# Editing a minibinder against small nuclear ribonucleoprotein G

The target was small nuclear ribonucleoprotein G from Komagataella phaffii.

Target sequence: MVISTPELKKYLHHRISVKINAGRQIEGLLTGYDVFLNLTLDDCVQVNPSNRAEDTPVGSCVLRGNSVISIEALEAL

Starting binder: SPNLSPAERARDAEIEAELNRRAPEYEALLERIKGAKKKEAIKLSVEGVRRLNEATELIEEMKSEELMRYYMDRFTGLSDEAFAALQAAQ

All structures were modelled, and the effects on binding were predicted from them rather than measured.

## Round 1: Ile42Leu + Thr76Trp

In the starting binder, Ile42 lay against target Ser60, and Thr76 against target Phe36. Ile42Leu + Thr76Trp left a weaker predicted binder, so the start remained the incumbent. The variant could not be placed reliably on the target, leaving no contacts to explain the loss.

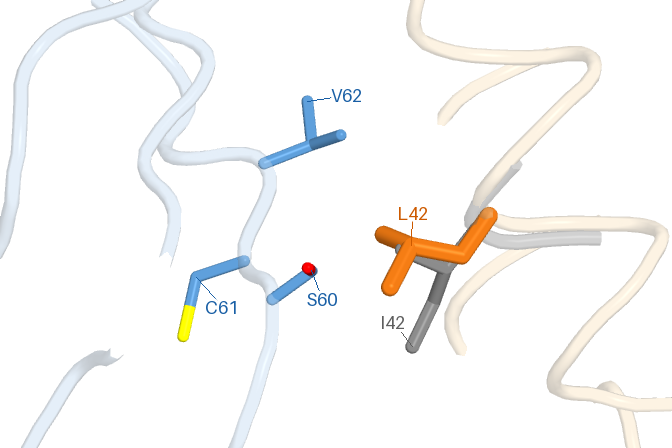
Ile42Leu near target Ser60, Cys61 and Val62, with the old side chain gray, the new one orange and target residues blue. The close-ups each come from a single predicted structure, whose polar contacts are dashed; only those that persist from model to model count as bonds in the text.

## Round 2: Thr76Lys

Binder Thr76, resting on target Phe36, became lysine. The predicted effect was much stronger binding, and this design became the incumbent. Lys76 still met Phe36, but also approached the like charge of target Arg64. Its long aliphatic stem may have covered the ring better, though the contacts did not explain so large a gain.

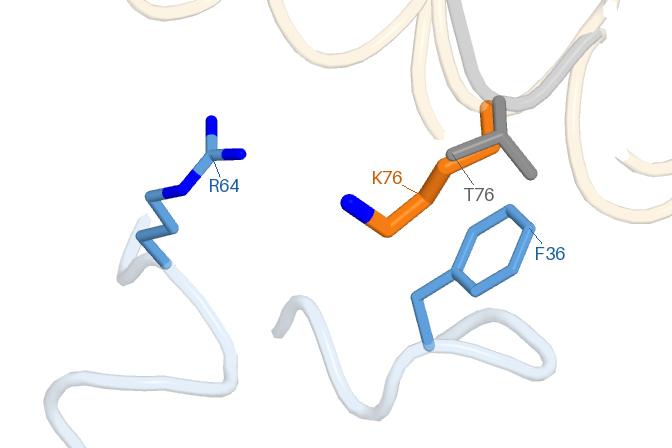
Thr76Lys with target Phe36 and Arg64.

## Round 3: Glu60Ala + Leu86Tyr

Binder Glu60 grazed target Val35, while Leu86 sat against target Val62. Following Glu60Ala + Leu86Tyr, predicted binding was reduced, and the pair was dropped. Tyr86 stayed against Val62 and hydrogen-bonded to its backbone, but Ala60 had no lasting contact and binder Phe83 lost target Asn38. Those losses may have outweighed the new bond.

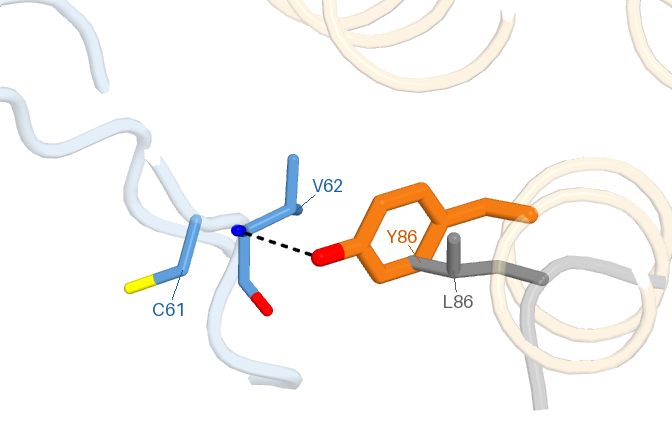
Leu86Tyr with target Cys61 and Val62.

## Round 4: Ile42Val + Leu52Ile + Ser79Met

Binder Ile42 touched target Ser60, Leu52 met target Asp34 and Phe36, and Ser79 hydrogen-bonded to target Asn38. The three edits left a far weaker predicted binder and were discarded. Val42 and Ile52 kept the same partners, whereas Met79 only brushed target Asp34 and Asn38. The missing hydrogen bond was a plausible cause, though not isolated here.

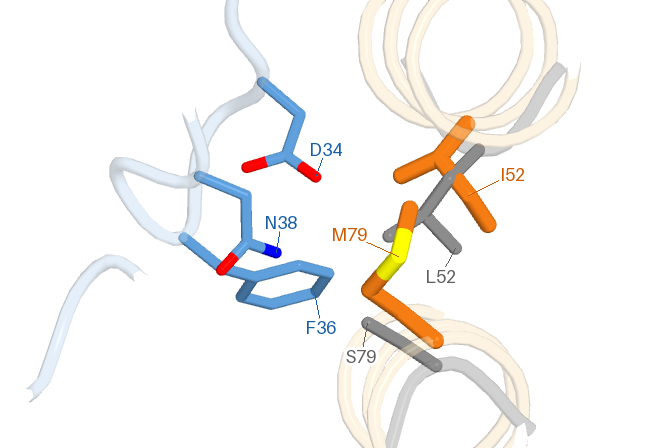
Leu52Ile + Ser79Met with target Asp34, Phe36 and Asn38.

## Round 5: Leu52Lys

Lysine replaced binder Leu52, which lay against target Asp34 and Phe36. The expected effect was much weaker binding, and leucine stayed. No dependable bound arrangement emerged. Despite the nearby aspartate, a charge probably suited this partly aromatic site poorly.

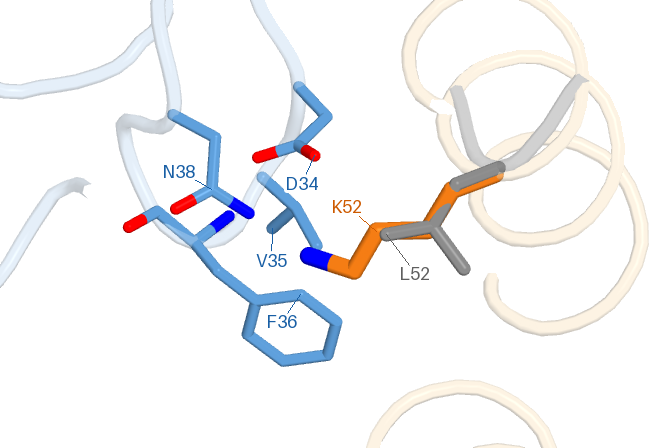
Leu52Lys, overlaid on the incumbent's pose, with target Asp34, Val35, Phe36 and Asn38.

## Round 6: Val46Ile + Asn53Ala + Glu65Pro

Binder Val46 contacted target Thr40, Asn53 contacted target Asp34, and Glu65 had no regular target partner. Following the three edits, computed binding was enhanced, and all joined Lys76 in the incumbent. Ile46 reached target Val62 as well as Thr40, Ala53 kept Asp34, and Pro65 stayed off the interface. Extra hydrophobic contact may have helped, but no single edit could be credited.

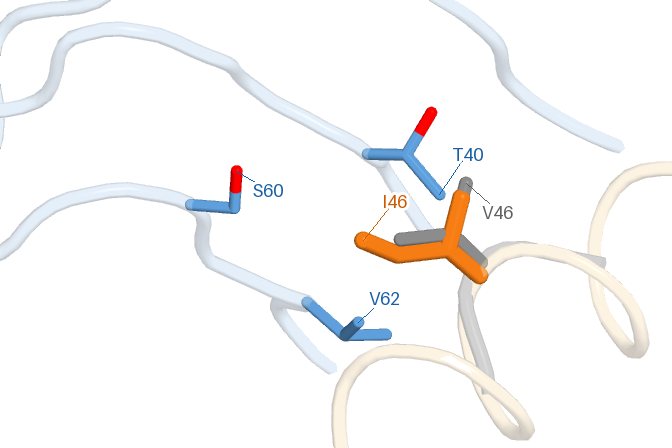
Val46Ile with target Thr40, Ser60 and Val62.

## Round 7: Ile42Val + Leu52Ile + Glu60Leu

Binder Ile42 now skimmed target Ser60 and Val62, Leu52 met target Asp34 and Phe36, and Glu60 grazed target Val35. The edits left the binder weaker in prediction and were not kept. Val42 settled on target Ser60, Ile52 retained both partners, Leu60 made no consistent contact, and binder Ser79 gained target Phe36. These contacts offered no clear explanation.

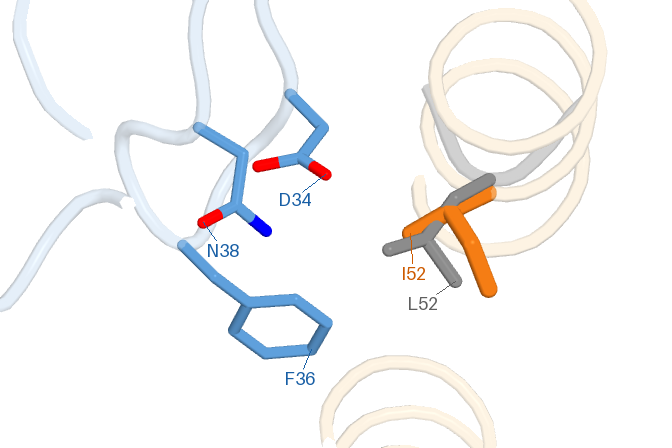
Leu52Ile with target Asp34, Phe36 and Asn38.

## Round 8: Glu60Arg + Met72Ile + Leu86Gly

Binder Met72 leaned on target Phe36, while Glu60 and Leu86 lightly touched target Val35 and Val62, respectively. The computed effect of the edits was much weaker binding, and the incumbent stood. Arg60 brushed target Thr5, Ile72 kept Phe36, Gly86 lost contact, and binder Phe83 gained target Leu63. Glycine and beta-branched isoleucine may have destabilized the binder's third helix.

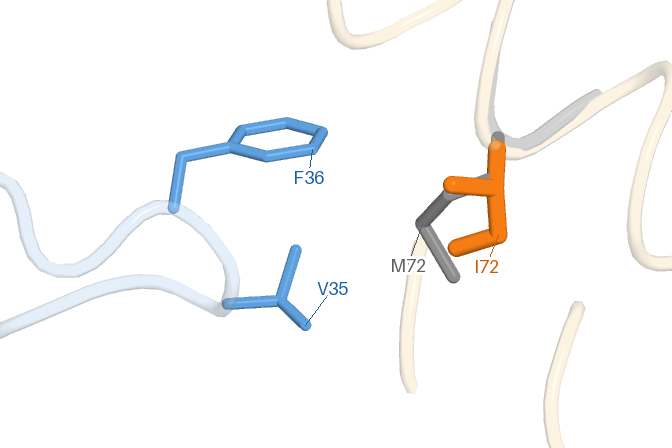
Met72Ile with target Val35 and Phe36.

## Round 9: Leu52His

Binder Leu52, against target Asp34 and Phe36, became histidine. Following this edit, modelled binding was sharply reduced, so leucine was retained. His52 kept both neighbors and hydrogen-bonded to Asp34. That bond probably did not repay the cost of removing a polar ring from water.

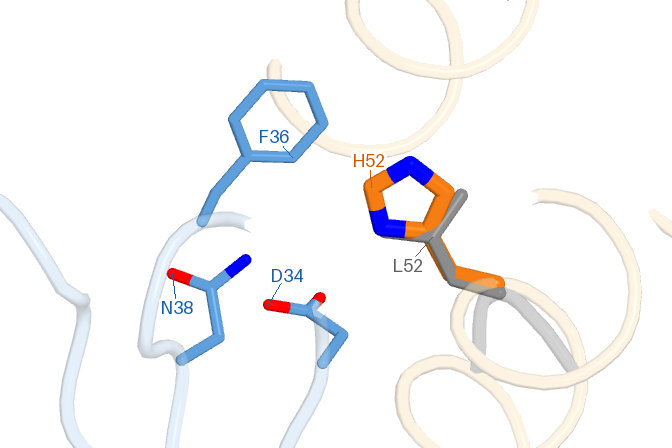
Leu52His with target Asp34, Phe36 and Asn38.

## Round 10: Leu52Phe

Phenylalanine replaced the same leucine beside target Asp34 and Phe36. This left a predicted binder about as good as the incumbent, which stayed. Phe52 held both contacts, although binder Ser79 lost its hydrogen bond to target Asn38. Compared with lysine and histidine, the result suggested that the site had room for a ring, provided it was nonpolar.

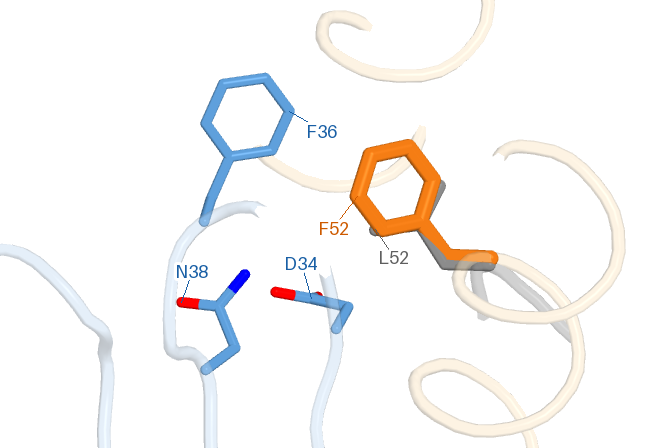
Leu52Phe with target Asp34, Phe36 and Asn38.

## Round 11: Val49Met + Lys76Glu

Binder Val49 nestled among target Tyr33, Asp34 and Thr40, and Lys76 lay on target Phe36. The expected effect of the pair was weaker binding, and neither was adopted. Met49 added target Asn38 and Leu39, and Glu76 kept Phe36. Binder Ser79 and Phe83 gained target Phe36 and Leu63, respectively, but binder Leu52 and Ala53 both lost Asp34. Methionine may have pushed the second helix aside, though the charge reversal could also have mattered.

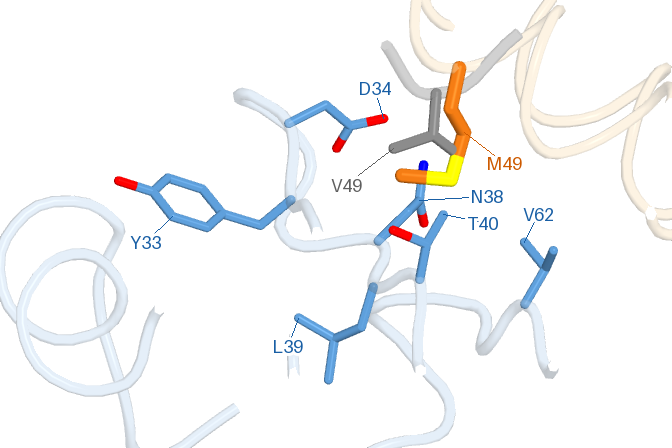
Val49Met with target Tyr33, Asp34, Asn38, Leu39 and Thr40.

## Round 12: Ile46Phe + Leu52Gln

Binder Ile46 touched target Thr40 and Val62, and Leu52 touched target Asp34 and Phe36. Following both edits, predicted binding was greatly reduced, and they were dropped. Phe46 added target Leu41, Ser60 and Cys61, while binder Ser79 and Leu86 closed onto target Phe36 and Val62, respectively. Gln52, however, lost Phe36. Polarity at that position was again a suspect, alongside the bulk of Phe46.

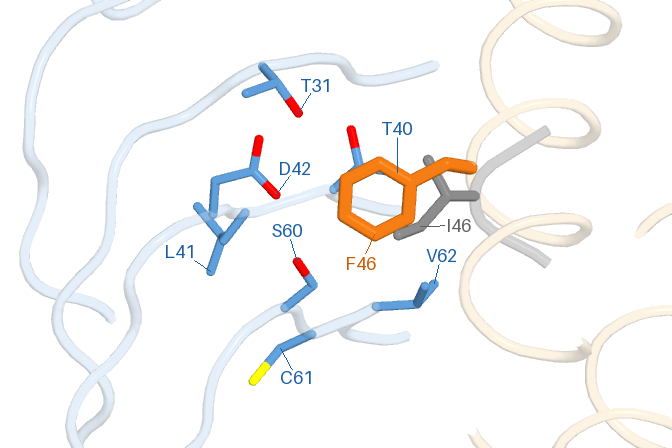
Ile46Phe with target Thr40, Leu41, Ser60, Cys61 and Val62.

## Round 13: Ser79Val

Binder Ser79, hydrogen-bonded to target Asn38, became valine. This left a much weaker predicted binder, so serine stayed. Val79 met target Phe36 but had no hydroxyl for Asn38. Since Leu52Phe had lost that bond without a net penalty, the larger side chain probably contributed too, consistent with the earlier methionine variant.

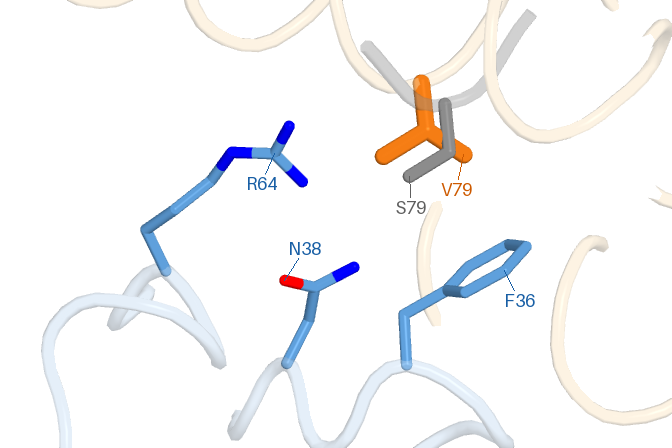
Ser79Val with target Phe36, Asn38 and Arg64.

## Round 14: Ala53Val

Valine replaced binder Ala53, which sat against target Asp34. The predicted effect was weaker binding, and the edit was discarded. Val53 touched the same residue, so the contacts gave no reason. Beta-branching may have fitted this helical position poorly.

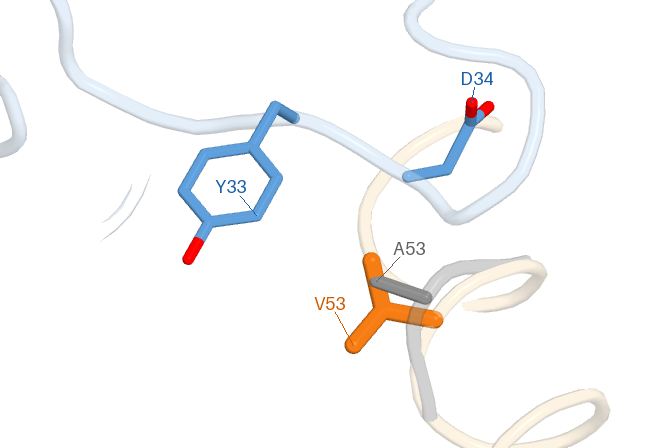
Ala53Val with target Tyr33 and Asp34.

## Round 15: Thr56Gly + Tyr71Trp

Binder Thr56 rested on target Val35, while Tyr71 had no persistent target contact. Following Thr56Gly + Tyr71Trp, computed binding was enhanced, and both entered the incumbent. Gly56 only grazed Val35, and Trp71 remained off the interface. Elsewhere, binder Met72 gained target Val35, Phe75 gained target Phe36, and Lys76 again neared target Arg64. The pair may have acted indirectly, letting the third helix settle closer to the target loop.

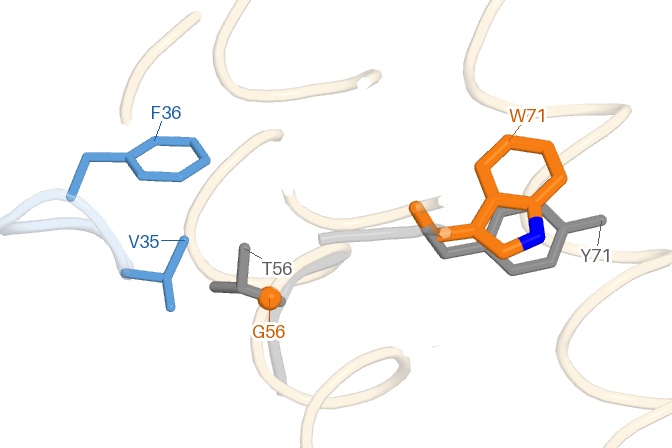
Thr56Gly + Tyr71Trp with target Val35 and Phe36.

## Round 16: Ile46Gln + Val49Gln + Lys76Met

Binder Ile46 met target Thr40; Val49 met target Tyr33, Asp34 and Thr40; and Lys76 lay on target Phe36 near Arg64. The edits left a far weaker predicted binder and were set aside. Gln46 added hydrogen bonds to target Asp42 and the Leu41 backbone. Gln49 added target Gly32 and bonded to the Tyr33 backbone. Met76 kept Phe36, but binder Leu52 lost it. Burying the amides may have cost more than their bonds returned.

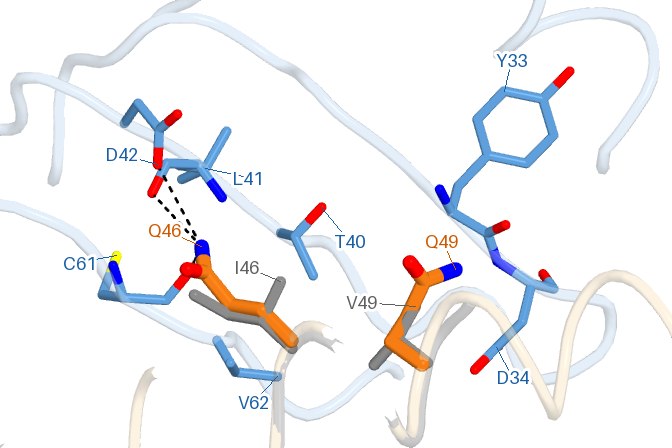
Ile46Gln + Val49Gln with target Tyr33, Asp34, Thr40, Leu41 and Asp42.

## Round 17: Ala53Tyr

Binder Ala53, still against target Asp34, became tyrosine. Binding was expected to be neither appreciably stronger nor weaker, so alanine stayed. Tyr53 kept Asp34 and added target Tyr33. Tolerance of this large ring suggested that valine's problem had been shape rather than size.

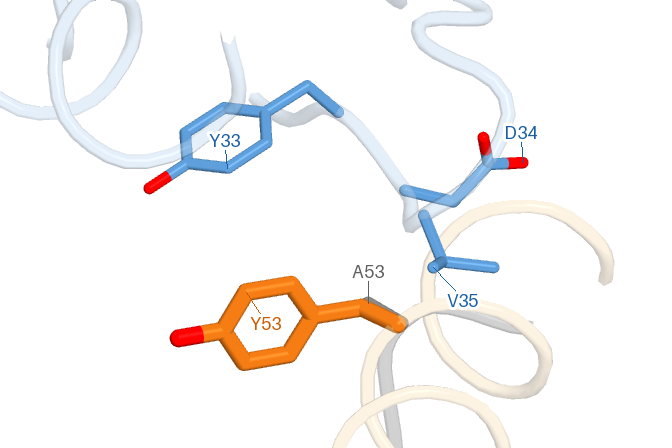
Ala53Tyr with target Tyr33, Asp34 and Val35.

## Final design: Val46Ile + Asn53Ala + Thr56Gly + Glu65Pro + Tyr71Trp + Thr76Lys

The incumbent from round 15 was the best overall, with a confidently modelled interface and far stronger predicted binding than the start.

Final binder: SPNLSPAERARDAEIEAELNRRAPEYEALLERIKGAKKKEAIKLSIEGVRRLAEAGELIEEMKSPELMRYWMDRFKGLSDEAFAALQAAQ

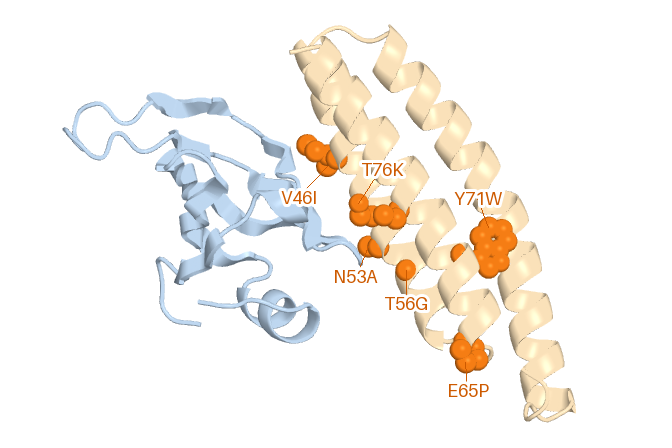
The final complex, with the target pale blue, the binder pale orange and side chains differing from the start as orange spheres.

## What the predictions favored

On the binder's second helix, the predictions favored moderately sized nonpolar side chains: Ile42 on target Ser60, Ile46 on target Thr40, Val49 among target Tyr33, Asp34 and Thr40, and Leu52 against target Asp34 and Phe36. Binder position 52 also accepted phenylalanine, and position 53 took alanine or tyrosine.

On the third helix, they favored surrounding target Phe36 with binder Met72, Phe75, Lys76 and a small, hydrogen-bonding Ser79 directed at target Asn38. Lys76 was the only gain traced to a single edit. Binder Asp80 formed a salt bridge with target Arg64, and Phe83 covered target Asn38, Val62, Leu63 and Arg64, though neither was tested by editing.

The clearest things to avoid were charged or polar residues at binder position 52 and valine at 53 or 79. Combined edits also cast doubt on glutamine or extra bulk at 46 and 49, and on glycine at 86. Added hydrogen bonds were no guarantee of improvement: the predictions favored designs that preserved the nonpolar fit around target Phe36 and along the neighboring strands.